The site on this LytR/AlgR family response regulator transcription factor from Ruminococcus poses a mixed chemical problem. A strand edge offers backbone hydrogen bonds, while the neighbouring helix and tail intersperse aromatic and aliphatic side chains with charged ones. A binder has to accommodate all of these on one small surface.

Target sequence: MIKVALVDDNPQVCTQLEKALAASAVKRGVNVDTAVYYSGESFCSSLDRGRNFDLLFMDIELEELNGIDAVDLVRNKYGNERMRIVFISAKAEYAGRLFEHDVMNFLVKPFTDEAVDEVLAKYVRVYHRDRSRFSFKFKQSVHQVDSEDIMYFESEKRVVHLVTERDSYKFYDTLENVMNRLDDDRFCKVHQSYVVNLLYVKSYQADHLTLKNGKTIPVSRANREALAEKQLSFYFGGEKVEINEE

Starting minibinder: QEFTFPDERLPSSQVSRAVLKAMRKVLLGILNGDEDYVESVVEELSSSDSPHSRQFRRALKEGGYKGSR

Here is the predicted structure of the unmutated complex.
């Protein structure tokens, strides 16, 4: 579920955004929950009441509390660094403000359904994966674990161990099937017996890596090139990174 | 030899292909245990003045790259 806030004092703009997001969500196979606010103040009041959002569409040209000031409140007063922000304006010249305010994108009014779809597609591709879950059977029960919490998988014969910071589970599978079932590109097979989450890698040495908890994991020669490419892409924040060539 | 990643990610920006290629060589050289190769690549990278080379040199210093012996 992607929680979206739409903030614009024009109800017709909010309706257009809602419809465009709903159509894009169906196309992208995701669930979107939208909340509409006609002022920056009403949006901020919802945050005061404990409401949270993943994605914010904010009109820059709101009356009493302009969109730029409202975004600064989100970052500074509420301390929310995860919310992705899209500015909306009738004036394309404000697009240069993206670099000053840690925003994801900019929409010029009037905007198209395709422009909104491109924004949601970018959000899903780059940011939504943080909510990926992995399902397995453990002690006669089905479990789901946020893939972000998984440090690594280790195979031992026909059994896979799933290891988090707090717990360890085991289930019948192969690492190949585990990799195919992971909806999370932060994982890398590093050895015939190991799949690791790059979020937890601390350091590299000859023939092995060390996790943030101090565990060492062997890295087979066959996996070293793929591991190096993924680690560098991960370290630089996940935008398109050309690792090969030049 | 060892390379440690700092906890802080670099800013989201395009990385120079030359710097990224050098960083890939360092990481692979460490994994392969090729200490002389790694040292030669680190020296080459340290002569660059790009923003990403400066960030990489900072990561080497802080986290950091530890050479042979």

All structures and binding effects here come from computation rather than measurement. Residues numbered up to 69 are the binder's, and higher numbers are the target's. Each mutant is made from, and compared with, the working design, the best one so far.

## Mutant 1

L28->Y + L31->N alters two leucines in the binder's first helix. Both touch target R224, and L31 also meets Y204 and V219 and hydrogen-bonds to the D207 backbone. The model suggests that the pair leaves affinity far lower, and it is dropped. No reliable bound arrangement emerges. Losing nonpolar packing at 31 is a plausible cause, though the bulky tyrosine may contribute.

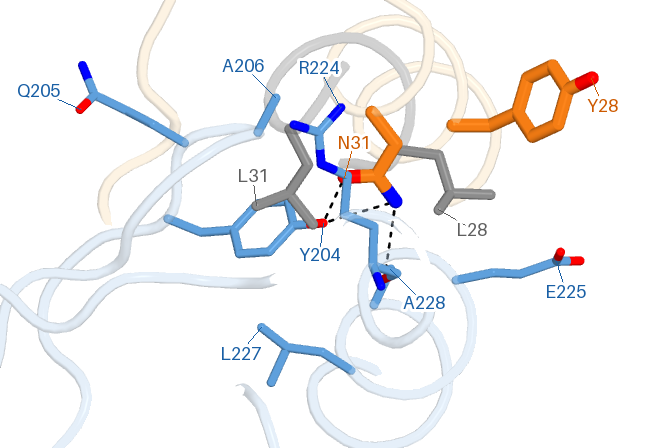
L28->Y + L31->N near target Y204, R224 and A228, with old side chains gray, new ones orange and target residues blue. The close-ups each come from a single predicted structure, whose polar contacts are dashed; the text counts only contacts that most of the models share.

## Mutant 2

Consider F5->L + L45->N. Loop residue F5 lies against Y204, Q231 and Y235, while L45, in the second helix, has no lasting target contact. The pair is predicted to improve binding and enters the working design. In a shifted pose, L5 keeps the backbone bond to K202 and trades Y204 for V201. Leucine may fit more easily, but neither change is tested alone.

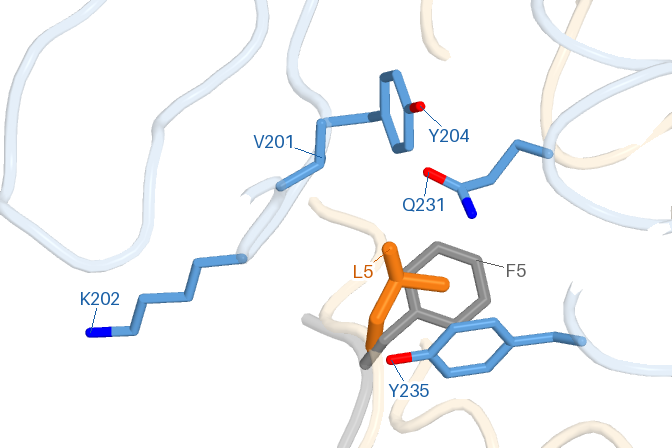
F5->L among target V201, K202, Y204, Q231 and Y235.

## Mutant 3

T4->I replaces a loop threonine that only grazes K202 and S203. The binder is expected to bind about as tightly, so T4 stays. Isoleucine makes the same glancing contact, probably burying little of its extra nonpolar surface.

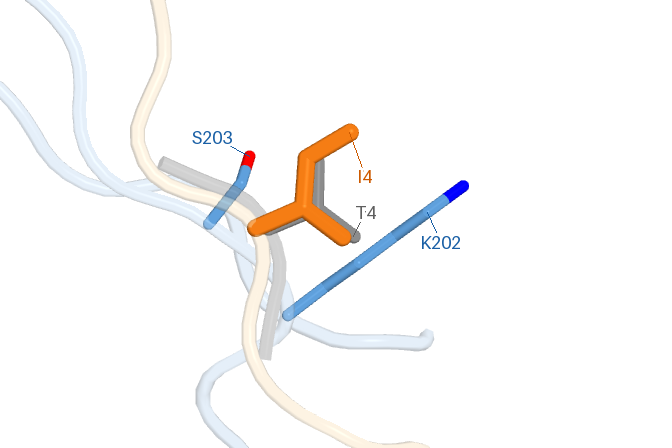
T4->I beside target K202 and S203, with the old binder laid onto the new pose.

## Mutant 4

E2->T + P51->H replaces a loop glutamate hydrogen-bonded to S203 and Q205, and a third-helix proline with no steady target partner. Predicted binding is essentially unaltered, and neither change is kept. T2 touches Q205 without those bonds and H51 stays unengaged, suggesting that the bonds add little.

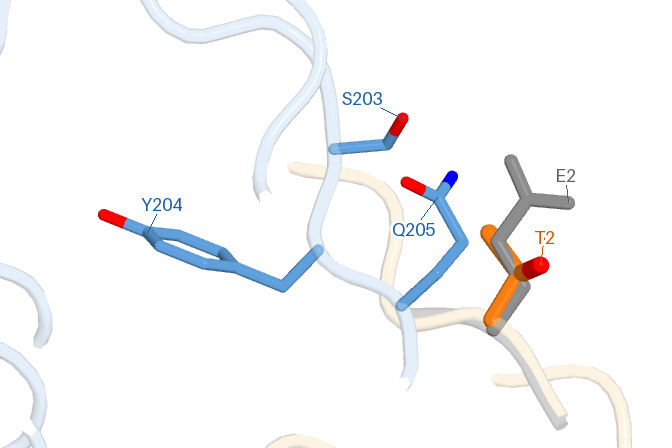
E2->T beside target S203, Y204 and Q205, with the old binder overlaid on the new pose.

## Mutant 5

L31->F + G33->S changes the leucine against Y204, V219 and R224, and a loop glycine that brushes A206. Applied to the working design, the pair strongly disfavors modelled binding and is discarded. F31 reaches L227, but its backbone bond to D207 disappears, as does that between I30 and A206. Either the larger ring or the loss of glycine's flexibility could disturb this backbone pairing.

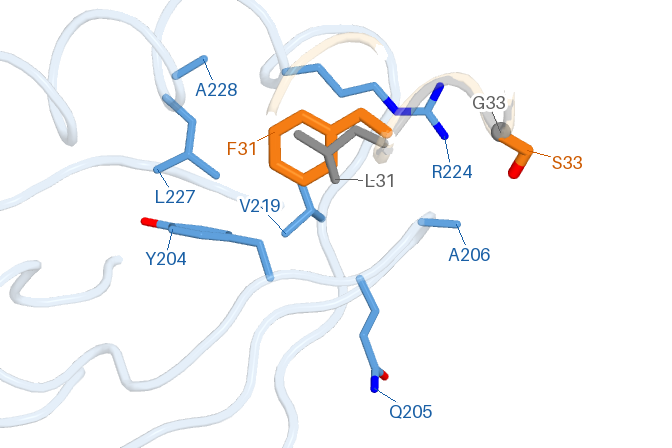
L31->F + G33->S near target Y204, A206, V219 and L227, with the old binder laid onto the new pose.

## Mutant 6

L28->V shortens a helical side chain resting on R224 and E225. The model expects binding to hold, and L28 stays. The pose shifts, V28 touches only E225, and the L31 backbone gains a hydrogen bond to R224, which may offset the lost packing.

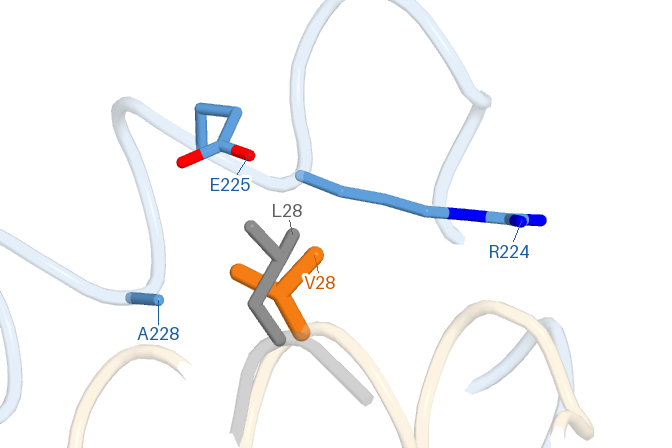
L28->V beside target R224, E225 and A228.

## Mutant 7

F3->M + R24->L changes a loop residue whose backbone pairs with Y204, and a first-helix arginine lying across A228, E229 and L232. The model suggests that affinity ends up higher, and both changes are carried forward. The pose shifts, with M3 keeping the backbone bond and L24 adding V241, E242 and I243. Leucine probably suits the nonpolar surface between the target's helix and tail, although M3 may share the credit.

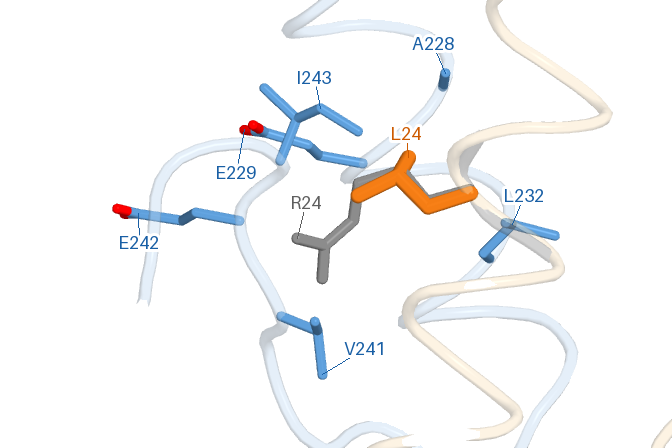
R24->L among target A228, L232, V241 and I243, with the old binder overlaid on the new pose.

## Mutant 8

Consider E2->F + Q14->W, both in loops. E2 touches S203 and hydrogen-bonds to Q205, while Q14 skims G237. The pair worsens predicted binding and is dropped. F2 merely rests on Q205, W14 finds no stable partner, and binder A59 and E62 lose contact with F236 and Y235, respectively. The rings seem to bury too little to repay these losses.

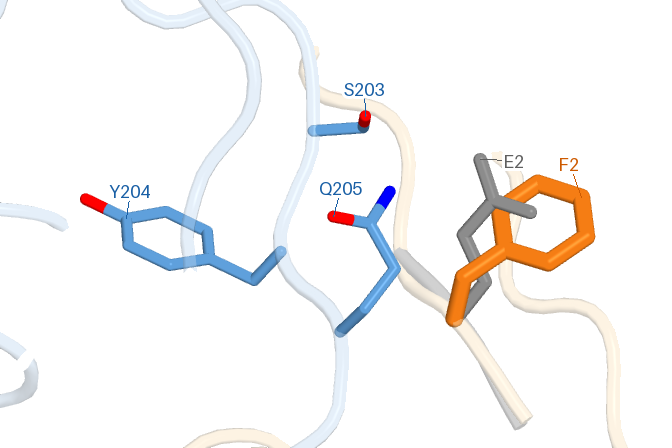
E2->F beside target S203, Y204 and Q205.

## Mutant 9

L20->Q puts an amide where a first-helix leucine touches L232, F236 and V241. Following this change, computed binding is enhanced, and Q20 joins the working design. It keeps F236 and V241 but loses L232, which does not explain the gain. The benefit may lie elsewhere: binder D7 forms a salt bridge with K212 and L10 a backbone bond with Y235, though other contacts, including the L5 bond to K202, are lost.

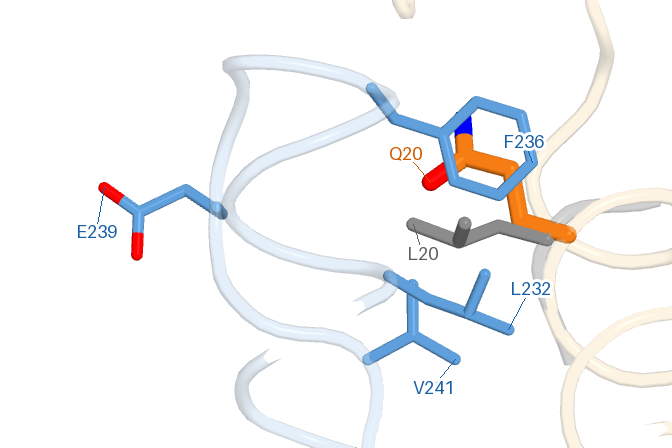
L20->Q near target L232, F236, E239 and V241.

## Mutant 10

K21->R + L24->V alters a helical lysine that touches V241 and bonds to the E245 backbone, and the leucine spanning the target's helix and tail. The binder is expected to bind about as tightly, so the working design stands. V24 loses the tail, while R21 and binder K25 pick up I243, perhaps in compensation.

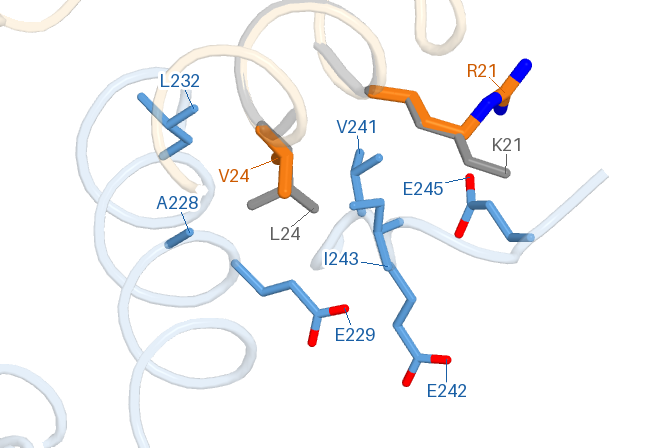
K21->R + L24->V near target L232, V241, I243 and E245, with the old binder laid onto the new pose.

## Mutant 11

L27->E + L31->W replaces two helical leucines that share Y204. L27 also contacts A228, Q231 and L232, and L31 meets V219 and R224. The pair strongly disfavors predicted binding and is rejected. The model cannot place the binder with confidence. Burying a carboxylate at 27, crowding 31 with an indole, or both could be responsible.

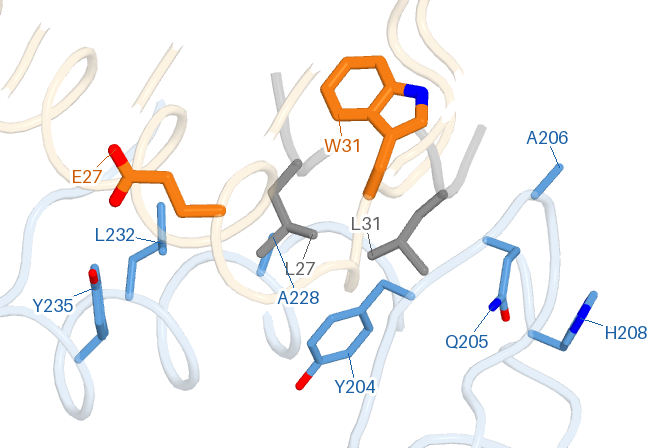
L27->E + L31->W near target Y204, A206, A228 and L232, with the mutant laid onto the earlier design's pose.

## Mutant 12

L5->F + L10->I changes two loop leucines, the first against Q231, L232 and Y235, the second against Y235 and F236. The model expects binding to hold, and both leucines stay. F5 adds Y204, and I10 preserves the packing and the backbone bond to Y235. Both positions appear to accept more than one hydrophobic shape.

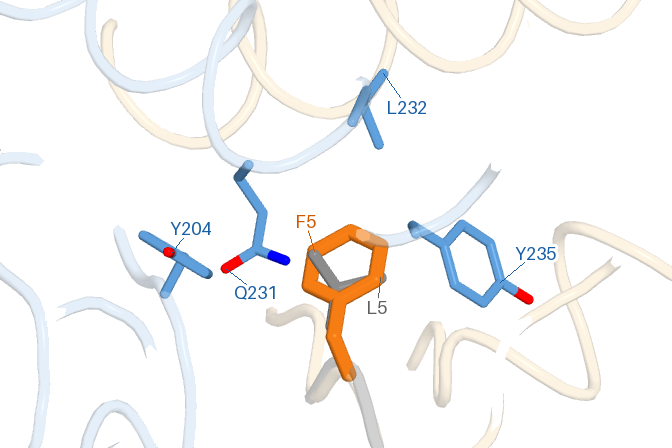
L5->F among target Y204, Q231, L232 and Y235, with the old binder overlaid on the new pose.

## Mutant 13

M3->S shrinks the loop residue whose backbone pairs with Y204. The model suggests that this leaves affinity much lower, so M3 stays. The pose shifts, S3 has no steady contact, and neighbours E2 and T4 lose their packing on the strand. Phenylalanine and methionine both support the backbone bond, so a large nonpolar side chain may help hold this segment in place.

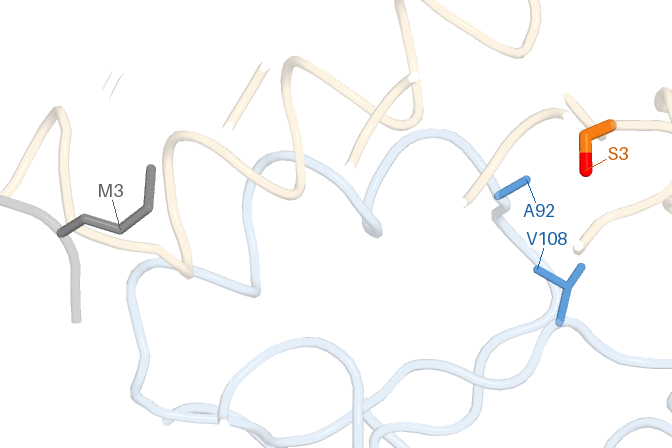
M3->S with target A92 and V108, the old binder laid onto the new pose.

## Mutant 14

Consider L24->K + L28->E. L24 spans the target's helix and tail, and L28 touches R224, E225 and I243. The pair greatly worsens modelled binding and is discarded. K24 forms salt bridges with E225 and E229 but loses the tail, while E28 sits close to the like charge of E225. Repulsion and lost nonpolar packing probably outweigh the new bridges.

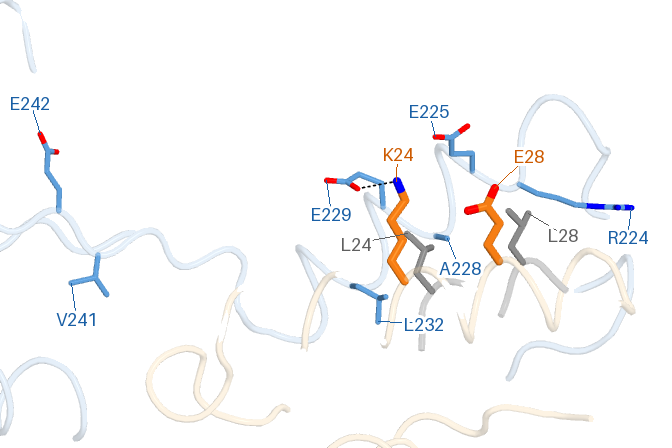
L24->K + L28->E near target R224, E225, E229 and L232.

## Mutant 15

L31->M + N32->D alters the end of the first helix, where L31 contacts Y204, V219 and R224, and N32 hydrogen-bonds to R224. Predicted binding is reduced, and neither change is kept. D32 forms a salt bridge with R224. M31 gains L227 and A228 but loses V219 and its backbone bond to R224. Branched leucine may fit better, though the aspartate could also carry a cost.

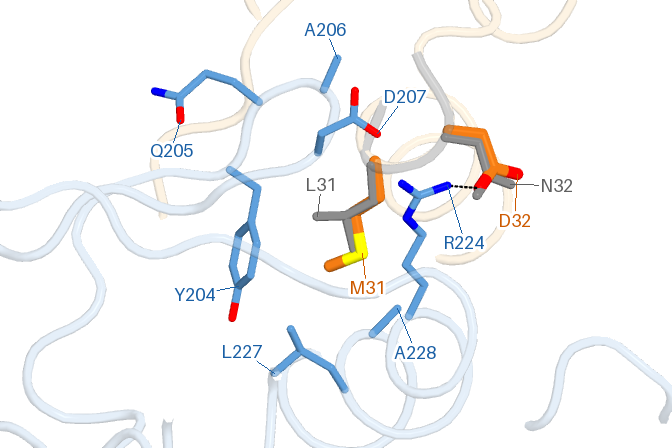
L31->M + N32->D near target Y204, D207, R224 and L227.

## Mutant 16

M3->S + P6->L changes the residue paired with Y204 and a loop proline resting on Y235. Applied to the working design, this strongly disfavors computed binding and is dropped. In the shifted pose, S3 only brushes V108 and L6 has no lasting contact. M3->S is very costly alone, so the role of P6 remains unclear.

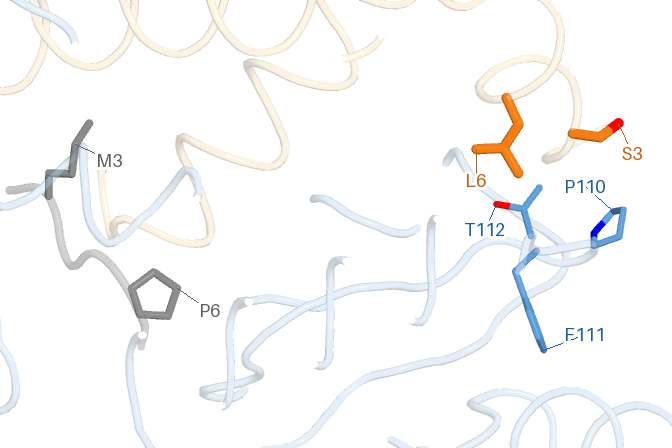
M3->S + P6->L with target P110, F111 and T112, the old binder overlaid on the new pose.

## Mutant 17

K25->L replaces a first-helix lysine that scarcely reaches I243. The model expects binding to hold, and K25 stays. Leucine makes equally faint contact, suggesting a position too peripheral for this swap to matter.

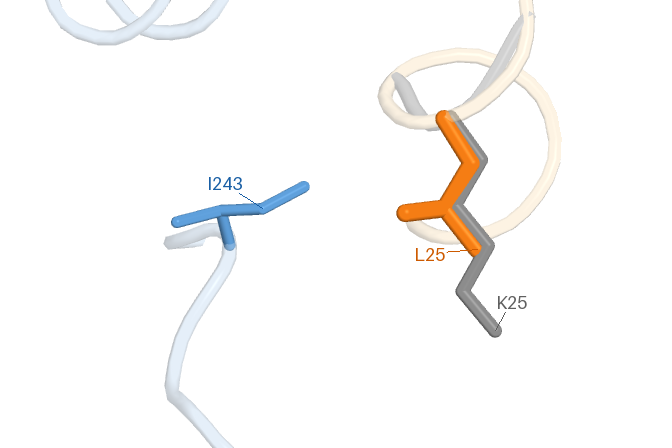
K25->L beside target I243.

## The design and the site

The best design carries F3->M + F5->L + L20->Q + R24->L + L45->N. It is predicted to bind far better than the start, with a confidently modelled interface.

Its sequence: QEMTLPDERLPSSQVSRAVQKAMLKVLLGILNGDEDYVESVVEENSSSDSPHSRQFRRALKEGGYKGSR

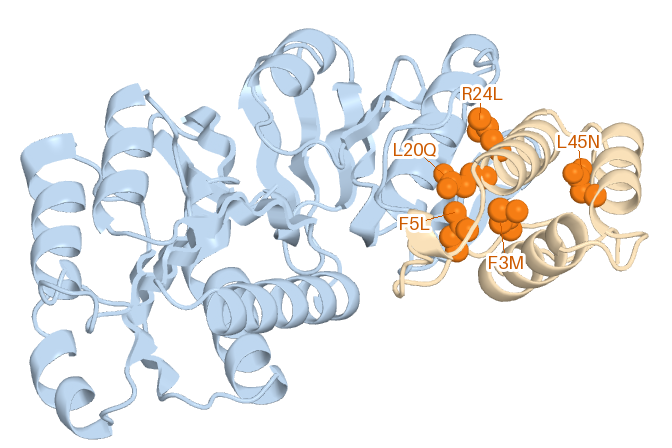
The whole final complex, with the target pale blue, the binder pale orange and side chains that differ from the start as orange spheres.

The predictions favor an aliphatic helix face, with leucines at 24, 27, 28 and 31 covering target Y204, V219, the helix from R224 to L232 and the tail around I243. Valine is tolerated at 28, and at 24 alongside R21. Every mutant that replaces L31 fares worse, although each carries a second change. At 20, glutamine is preferred to leucine.

The N-terminal loop supplies the other main grip. It does best with a large nonpolar residue at 3, pairing its backbone with Y204, and hydrophobic residues at 5 and 10 against Y235 and F236. Positions 4 and 25 look permissive. The predictions argue against serine at 3, paired aromatics at 2 and 14, and charged or bulky replacements on the leucine face, particularly an acid near E225.